The target is the toxin co-regulated pilus biosynthesis protein Q C-terminal domain-containing protein from Janthinobacterium sp. PC23-8.

Target sequence, possibly a single domain: MPVSFNLEEDARFETSLESLHKSQAVKVINTLQQIQQAAFLWDDFARNFKWQALSITGSDTYPGANALYGFQIVIDDIGTQMEVIGYTYNEQVIVCSIARPA

Starting minibinder sequence: MSRRLRRRYRRRVARRLERRAGRRYIRPDGTIAEENFDELARELREILREVAREYGLSLREAYRLVLEAAKEEPKALQGVVLYFGRRGDNF

The predicted pose of the binder on its target:
């Protein structure tokens, strides 16, 4: 199954997205679309975007097995990086937030 | 409203979204040209208000219906609904 994103399941993403400047929000949204359109298999997704487990629990709704993960995207031609935080559920990445890389 | 009626409204909203937003502002690869973002956002807000008025829904209820209808659209359109659907409204 290729990687797909769920933008609606976790309410935190809407809040995180709303906090971005309009131009950055558009670039994040377009980049997520492009990644999904490319139909990466999970191993390829993990390598290309550094999909890595974080040390905290990913979901209050789906406790236990689902760690939070981060991956990095480049959103523009000048190389602006953002970190996308999410977790896996039902074979999708449930997107939780967008942040500057640490 | 009944489950059958809500499903019918959702399908009608999805067709409206595709016609007025998807076909006009979404590129073949599913992305949005940045210069069209404000116009797309205004169109989505207009659709939201029309849905609320036409179906007798609160803005919150209309927003949820529009978001459900957008699930079959490219992620870019879903993202714009998320970004602009509640801005300026207090849900």
């Amino acid at each position: 199954m290729p990687v797909s994103f769920n933008l609606e399941e976790d309410a935190r993403f809407e809040t995180s997205l709303e906090s971005l400047h309009k131009s950055q929000a558009v670039k994040v949204i377009n980049t997520l679309q492009q990644i999904q359109q490319a139909a990466f298999l999970w191993d390829d997704f993990a390598r290309n975007f550094k999909w890595q487990a974080l040390s905290i629990t990913g979901s209050d709704t789906y406790p236990g097995a689902n760690a939070l993960y981060g991956f990095q995207i480049v959103i523009d031609d000048i190389g602006t990086q953002m970190e996308v935080i999410g977790y896996t559920y039902n074979e999708q990445v449930i997107v939780c937030s967008i942040a500057r890389p640490a | 409203m009944s489950r059958r009626l809500r499903r019918r409204y959702r399908r009608r909203v999805a067709r409206r979204l595709e016609r007025r937003a998807g076909r006009r502002y979404i590129r073949p690869d599913g992305t949005i040209a940045e210069e069209n973002f404000d116009e797309l956002a205004r169109e989505l807000r207009e659709i939201l208000r029309e849905v609320a008025r036409e179906y007798g829904l609160s803005l919150r209820e209309a927003y949820r219906l529009v978001l459900e209808a957008a699930k079959e659209e490219p992620k870019a359109l879903q993202g714009v609904v998320l970004y602009f659907g509640r801005r300026g409204d207090n849900f």

None of these binders was made or tested; all structures and binding effects are predictions.

In the model, does changing binder Ala76 to Ile and Gln78 to Glu tighten or loosen the complex? Ala76 grazes target Ile29, Asn30 and Gln33, while Gln78 grazes target Glu8.

Result: It loosens the modelled complex greatly, leaving no reliable pose. Repulsion between Glu78 and target Glu8 is plausible, but the two changes cannot be separated.

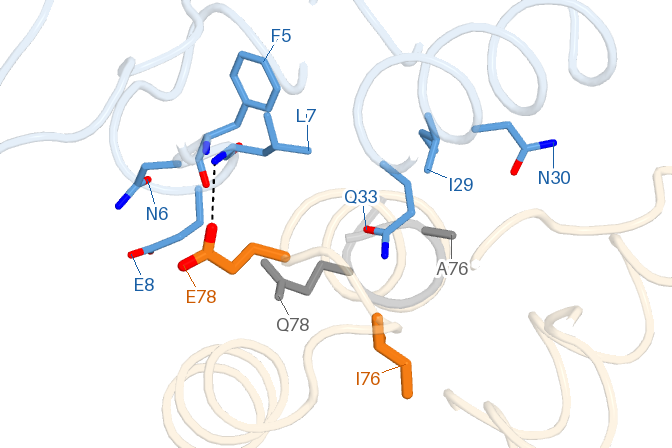
Ala76 to Ile and Gln78 to Glu near target Glu8, Ile29 and Gln33, with old side chains gray, new ones orange and target residues blue. These views use one predicted model apiece and draw its polar contacts as dashes; the text counts only contacts that most of the models share.

Is binder Leu82 to Arg an improvement over the running best? The leucine rests against target Leu7, Phe13 and Glu14.

Result: No, it is predicted to be a large step backward. The binder cannot be placed reliably, perhaps because a charge suits this partly hydrophobic patch poorly in this design.

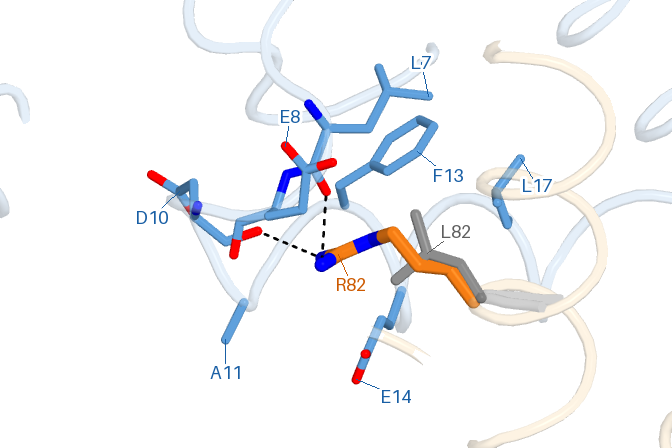
Leu82 to Arg near target Leu7, Phe13 and Glu14.

What happens to affinity when the binder takes Asp29 to Glu and Ile32 to Arg? These loop residues make backbone hydrogen bonds to target Gln33 and Asn30, respectively.

Result: Predicted affinity falls sharply, and no dependable pose emerges. Either side chain might disturb the loop shape that those bonds require.

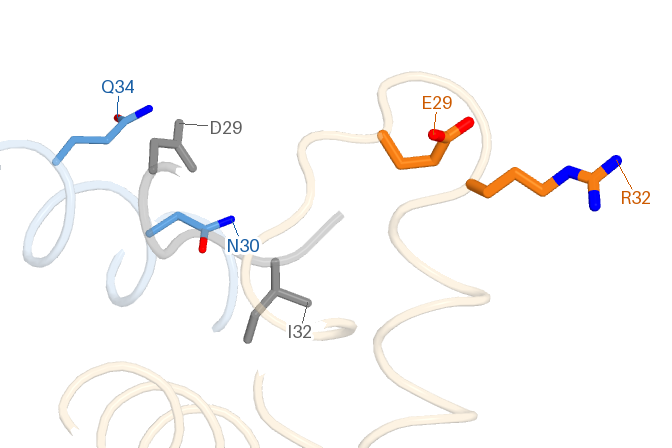
Asp29 to Glu and Ile32 to Arg, overlaid on the earlier pose near target Asn30 and Gln34.

Compared with the running best, does binder Lys75 to Leu improve binding? This fourth-helix lysine touches target Leu7, Gln33 and Gln36, and hydrogen-bonds to the backbone of target Phe5.

Result: Yes, predicted binding improves greatly, and this becomes the running best. Leu75 gives up the Phe5 bond but nestles among target Phe5, Leu7, Leu32, Gln33 and Gln36. Its backbone still bonds to Gln33, as binder Ala76 now does too. This largely hydrophobic pocket probably prefers leucine to a buried charge.

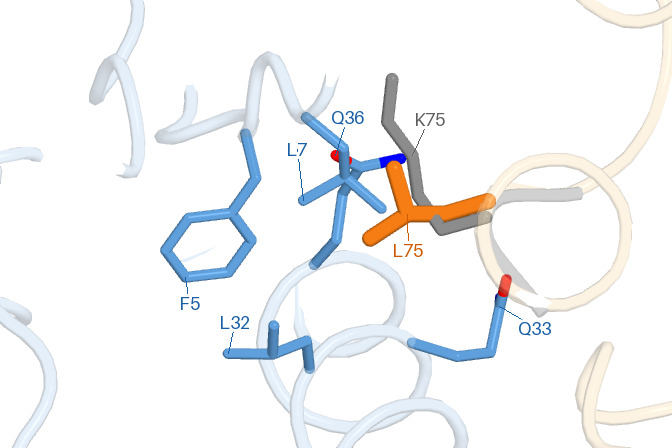
Lys75 to Leu among target Phe5, Leu7, Leu32, Gln33 and Gln36.

Do binder Gly79 to Val and Leu82 to Arg tighten or loosen the complex? Gly79 just reaches target Leu7, Leu17 and Ile29, while Leu82 contacts target Leu7 and Phe13.

Result: Neither; modelled binding is about the same, and the running best stays. Val79 meets target Ile29, and Arg82 bonds to the backbone of target Glu8. Losses elsewhere, including binder Asp29's bond to target Gln33, may offset these gains.

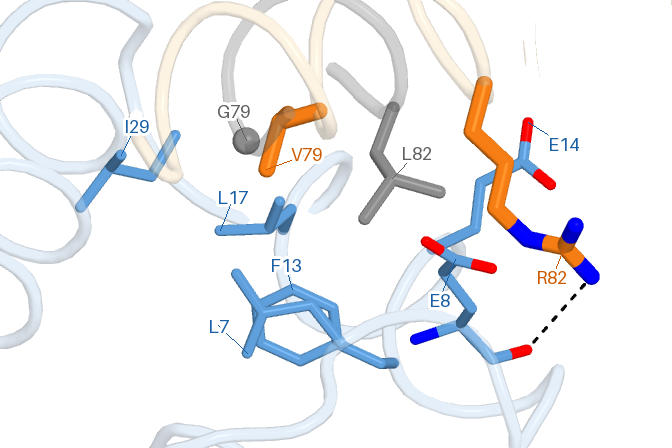
Gly79 to Val and Leu82 to Arg near target Leu7, Glu8 and Ile29.

Is the candidate with Asp29 to Asn and Ala76 to Ser an improvement? Both original binder residues make backbone hydrogen bonds to target Gln33.

Result: No, it is predicted to be on par and is not kept. Ser76 preserves its bond, while Asn29 only brushes target Gln33 and Gln37, suggesting that the bond at binder position 29 is dispensable.

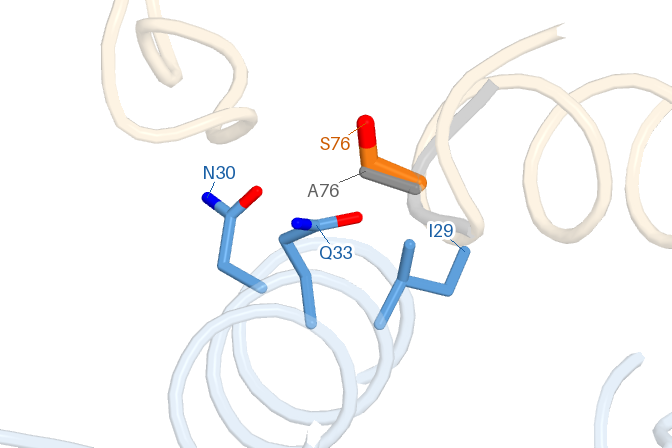
Ala76 to Ser near target Ile29, Asn30 and Gln33.

What happens to affinity with binder Ala76 to Ile and Gly79 to Val? Ala76 touches and bonds to target Gln33, while Gly79 skims target Leu7, Leu17 and Ile29.

Result: Predicted affinity rises, and both changes are carried forward. Both new side chains contact target Ile29, and Val79 also reaches target Leu17. Better hydrophobic coverage probably outweighs the hydrogen bonds lost, though neither change can take sole credit.

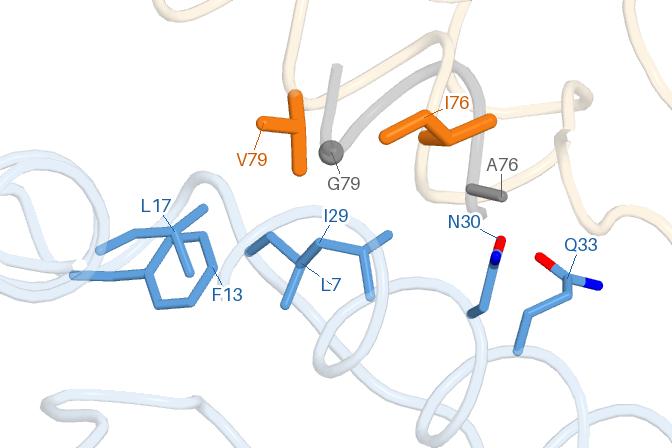
Ala76 to Ile and Gly79 to Val near target Leu17 and Ile29.

Does binding improve on the running best with binder Pro74 to Arg and Arg87 to Met? Pro74 grazes target Gln33, and Arg87 forms a salt bridge with target Glu18.

Result: No, predicted binding declines steeply. Neither new loop residue holds a contact with the target. Losing the salt bridge, proline's rigidity beside Leu75, or both could be responsible.

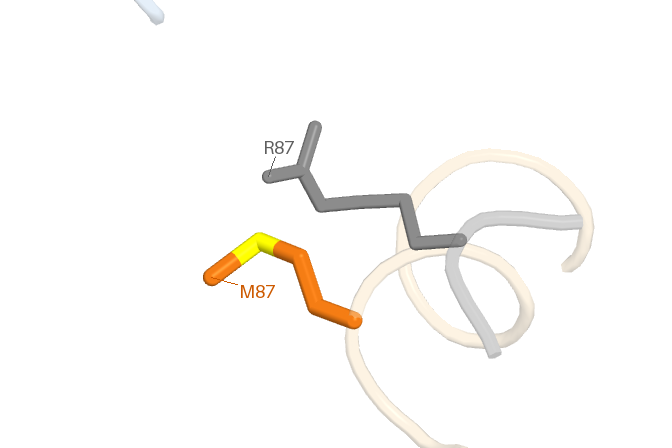
Arg87 to Met, with the old binder overlaid on the new pose and no target residue near enough to draw.

Does binder Lys71 to Leu tighten or loosen the complex? This third-helix lysine makes a salt bridge with target Glu8.

Result: It loosens the modelled complex. Leucine still touches Glu8 but cannot pair with its charge, which likely explains the decline.

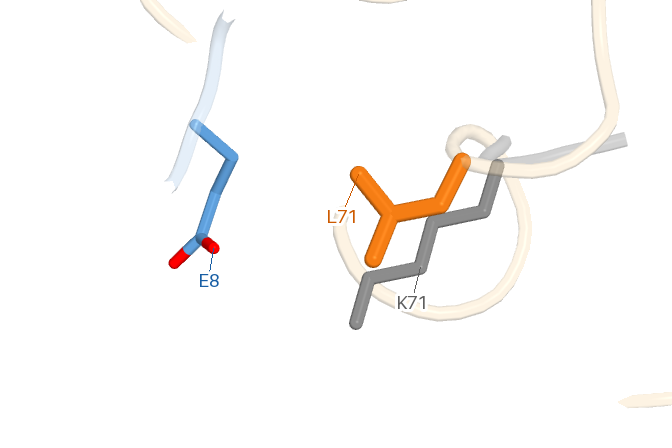
Lys71 to Leu beside target Glu8.

Is the candidate with Phe37 to Tyr and Leu82 to Tyr an improvement? Binder Phe37 lies against target Lys22 and Val26, and Leu82 against target Leu7 and Glu8.

Result: No, the prediction is a large step backward. Tyr37 keeps the same partners, while Tyr82 contacts target Glu8 and Glu14. The binder shifts and loses its salt bridges to target Glu8 and Glu18, possibly to accommodate the ring at 82.

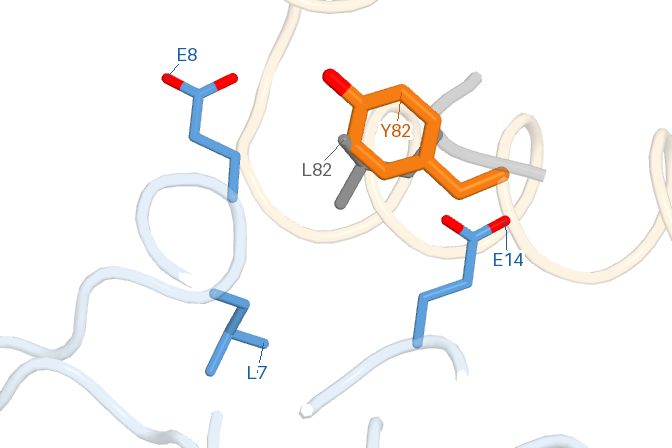
Leu82 to Tyr near target Leu7, Glu8 and Glu14.

What happens to affinity with binder Pro74 to His and Tyr83 to His? Pro74 lightly touches target Gln33, while Tyr83 leans on target Glu14 and Glu18.

Result: Predicted affinity falls sharply. His74 remains peripheral, and His83 hardly reaches the two glutamates. The smaller ring may cover this surface poorly, though losing proline could also matter.

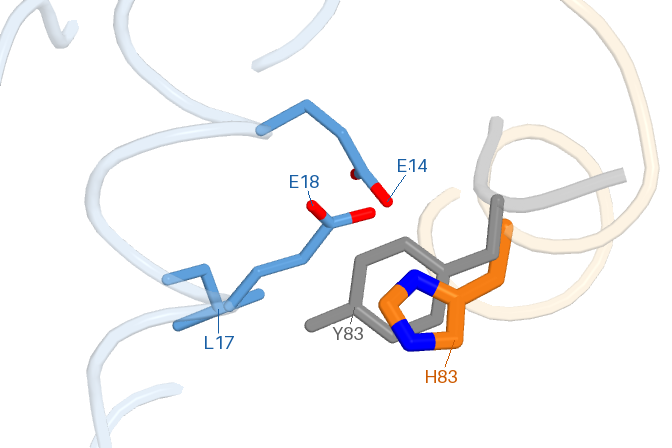
Tyr83 to His near target Glu14, Leu17 and Glu18.

Does binder Leu82 to Arg alone improve on the current running best? Here the leucine contacts target Leu7 and Glu8.

Result: No, predicted binding declines greatly. Arg82 finds no lasting partner, the binder moves, and its Lys71 loses the bridge to target Glu8. Arginine seems unable to settle in this setting.

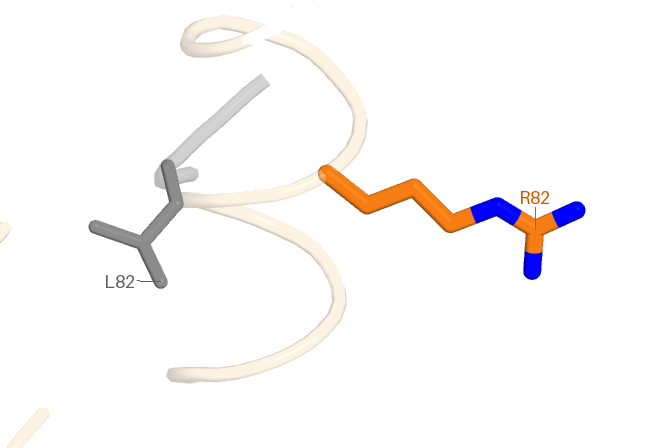
Leu82 to Arg, with the old binder overlaid on the new pose and no target residue within drawing range.

Does reverting binder Leu75 to Lys tighten or loosen the complex? The leucine fills the pocket of target Phe5, Leu7, Leu32, Gln33 and Gln36.

Result: It loosens the modelled complex greatly. Lysine retains only a glancing contact with Gln33, supporting the pocket's apparent need for a hydrophobic occupant.

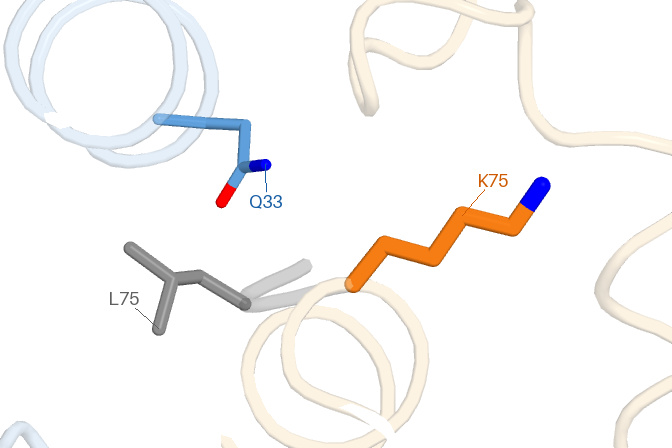
Leu75 to Lys near target Gln33, with the old binder overlaid on the new pose.

Is the candidate with Leu75 to Asn and Leu82 to Phe an improvement? Binder Leu75 occupies that same pocket, and Leu82 touches target Leu7 and Glu8.

Result: No, predicted binding is far weaker. Asn75 only brushes target Gln33 and Gln37, while the pose shifts and Phe82 meets target Leu17, Ala25, Val26 and Ile29. Binder Ile76 and Val79 lose Ile29, and the new packing apparently cannot make up for this and the vacated pocket.

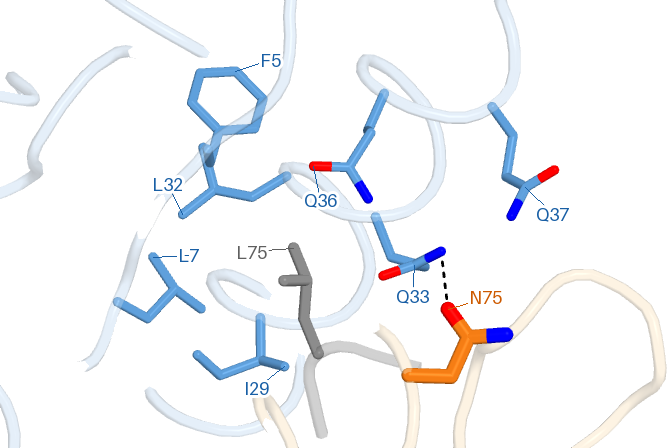
Leu75 to Asn near target Phe5, Leu7, Gln33 and Gln37.

What happens to affinity with binder Ile32 to Leu and Leu82 to Arg? Ile32's backbone bonds to target Asn30, and Leu82 sits against target Leu7 and Glu8.

Result: Predicted affinity falls sharply, with no trustworthy pose. Arg82 alone is already damaging in this design, so the effect of Leu32 is unclear.

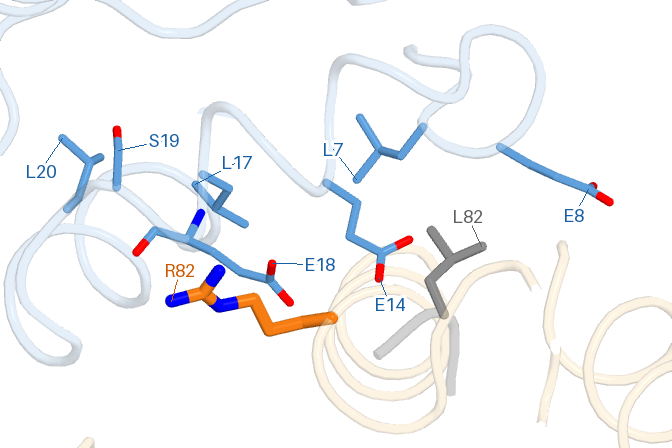
Leu82 to Arg, overlaid on the earlier pose near target Leu7, Glu8 and Glu14.

Compared with the running best, do binder Leu82 to Arg and Gly85 to Val improve binding? Leu82 touches target Leu7 and Glu8, while Gly85 has no persistent target partner.

Result: Yes, predicted binding improves, and both changes are kept. Arg82 takes over the salt bridge to target Glu8 from binder Lys71. Binder Tyr83 gains contact with target Phe13 and bonds to the backbone of target Leu7. Since Arg82 alone fails in the same background, Val85 makes the difference, yet it holds no target contact to explain why. Replacing flexible glycine may steady the helix.

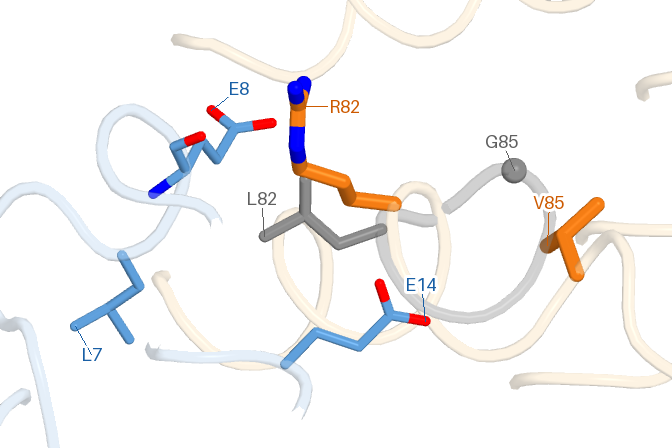
Leu82 to Arg and Gly85 to Val, with target Leu7, Glu8 and Glu14.

Does binder Leu75 to Ser tighten or loosen the complex? The leucine's hydrophobic partners are target Phe5, Leu7 and Leu32.

Result: It loosens the modelled complex greatly, leaving the pose uncertain. Serine is probably too small and polar for the pocket.

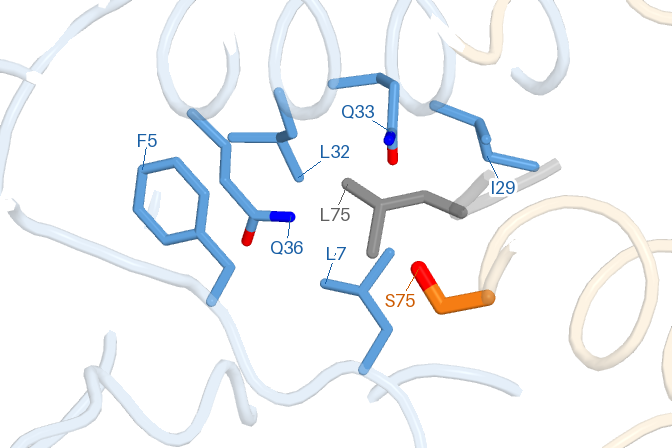
Leu75 to Ser near target Phe5, Leu7 and Leu32.

Is binder Thr31 to Leu an improvement over the running best? This loop threonine rests on target Asn30 and Gln34.

Result: No, it is a large predicted setback, without a reliable pose. A bulkier, nonpolar side chain may fit poorly against these amides.

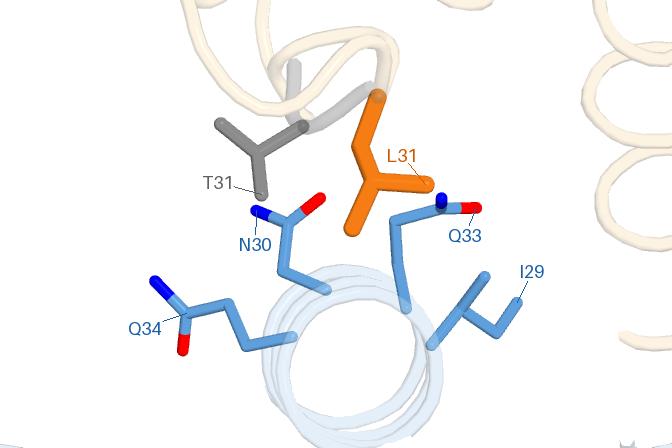
Thr31 to Leu, overlaid on the earlier pose near target Asn30 and Gln34.

What happens to affinity with binder Asp29 to Glu and Ile76 to Leu? Asp29 skims target Gln33, Gln34 and Gln37, while Ile76 presses against target Ile29.

Result: Predicted affinity falls sharply, and the model finds no convincing placement. Both changes preserve chemical character, so length or branching may matter at one or both sites.

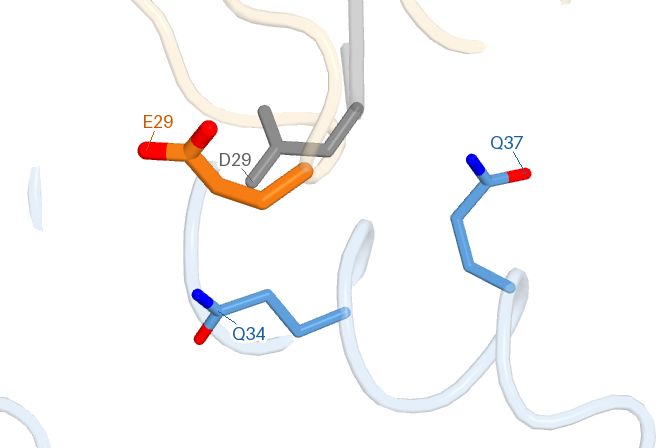
Asp29 to Glu, overlaid on the earlier pose near target Gln34 and Gln37.

The best design overall carries Lys75 to Leu, Ala76 to Ile, Gly79 to Val, Leu82 to Arg and Gly85 to Val. It is predicted to bind far better than the start, with a confidently modelled interface.

Final sequence: MSRRLRRRYRRRVARRLERRAGRRYIRPDGTIAEENFDELARELREILREVAREYGLSLREAYRLVLEAAKEEPLILQVVVRYFVRRGDNF

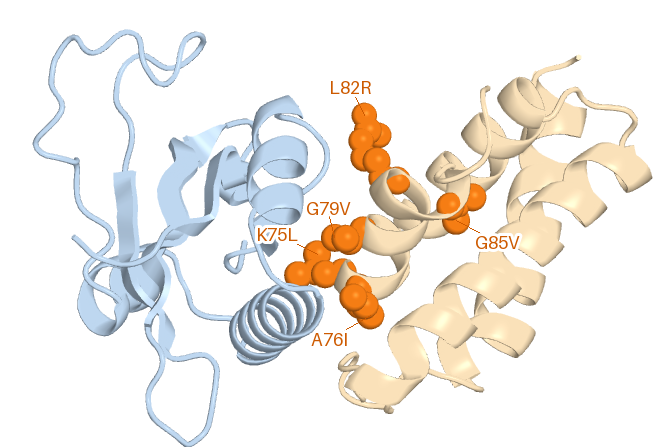
The whole final complex, with the target pale blue, the binder pale orange and side chains that differ from the start as orange spheres.

What does this target want from a binder? The predictions favor a hydrophobic face on the binder's fourth helix: leucine at 75 in the pocket of target Phe5, Leu7 and Leu32, with branched Ile76 and Val79 over target Ile29. Further along, they favor Tyr83 against target Phe13, Glu14 and Leu17, and a positive charge beside target Glu8. Arg82 can supply that charge, but brings a gain only alongside Val85.

Around this core, binder Thr31 and the Ile32 backbone hold target Asn30, binder Phe37 covers target Lys22 and Val26, and binder Glu34 and Asp38 pair with target Lys27 and Lys22, respectively. On the binder, the predictions discourage polar or charged residues at 75, leucine at 31, Arg82 on its own, and removing Lys71's charge while it is the partner of target Glu8. Aromatic rings at 82 and replacements for Pro74 or Ile32 also fare poorly, though they appear only alongside other changes.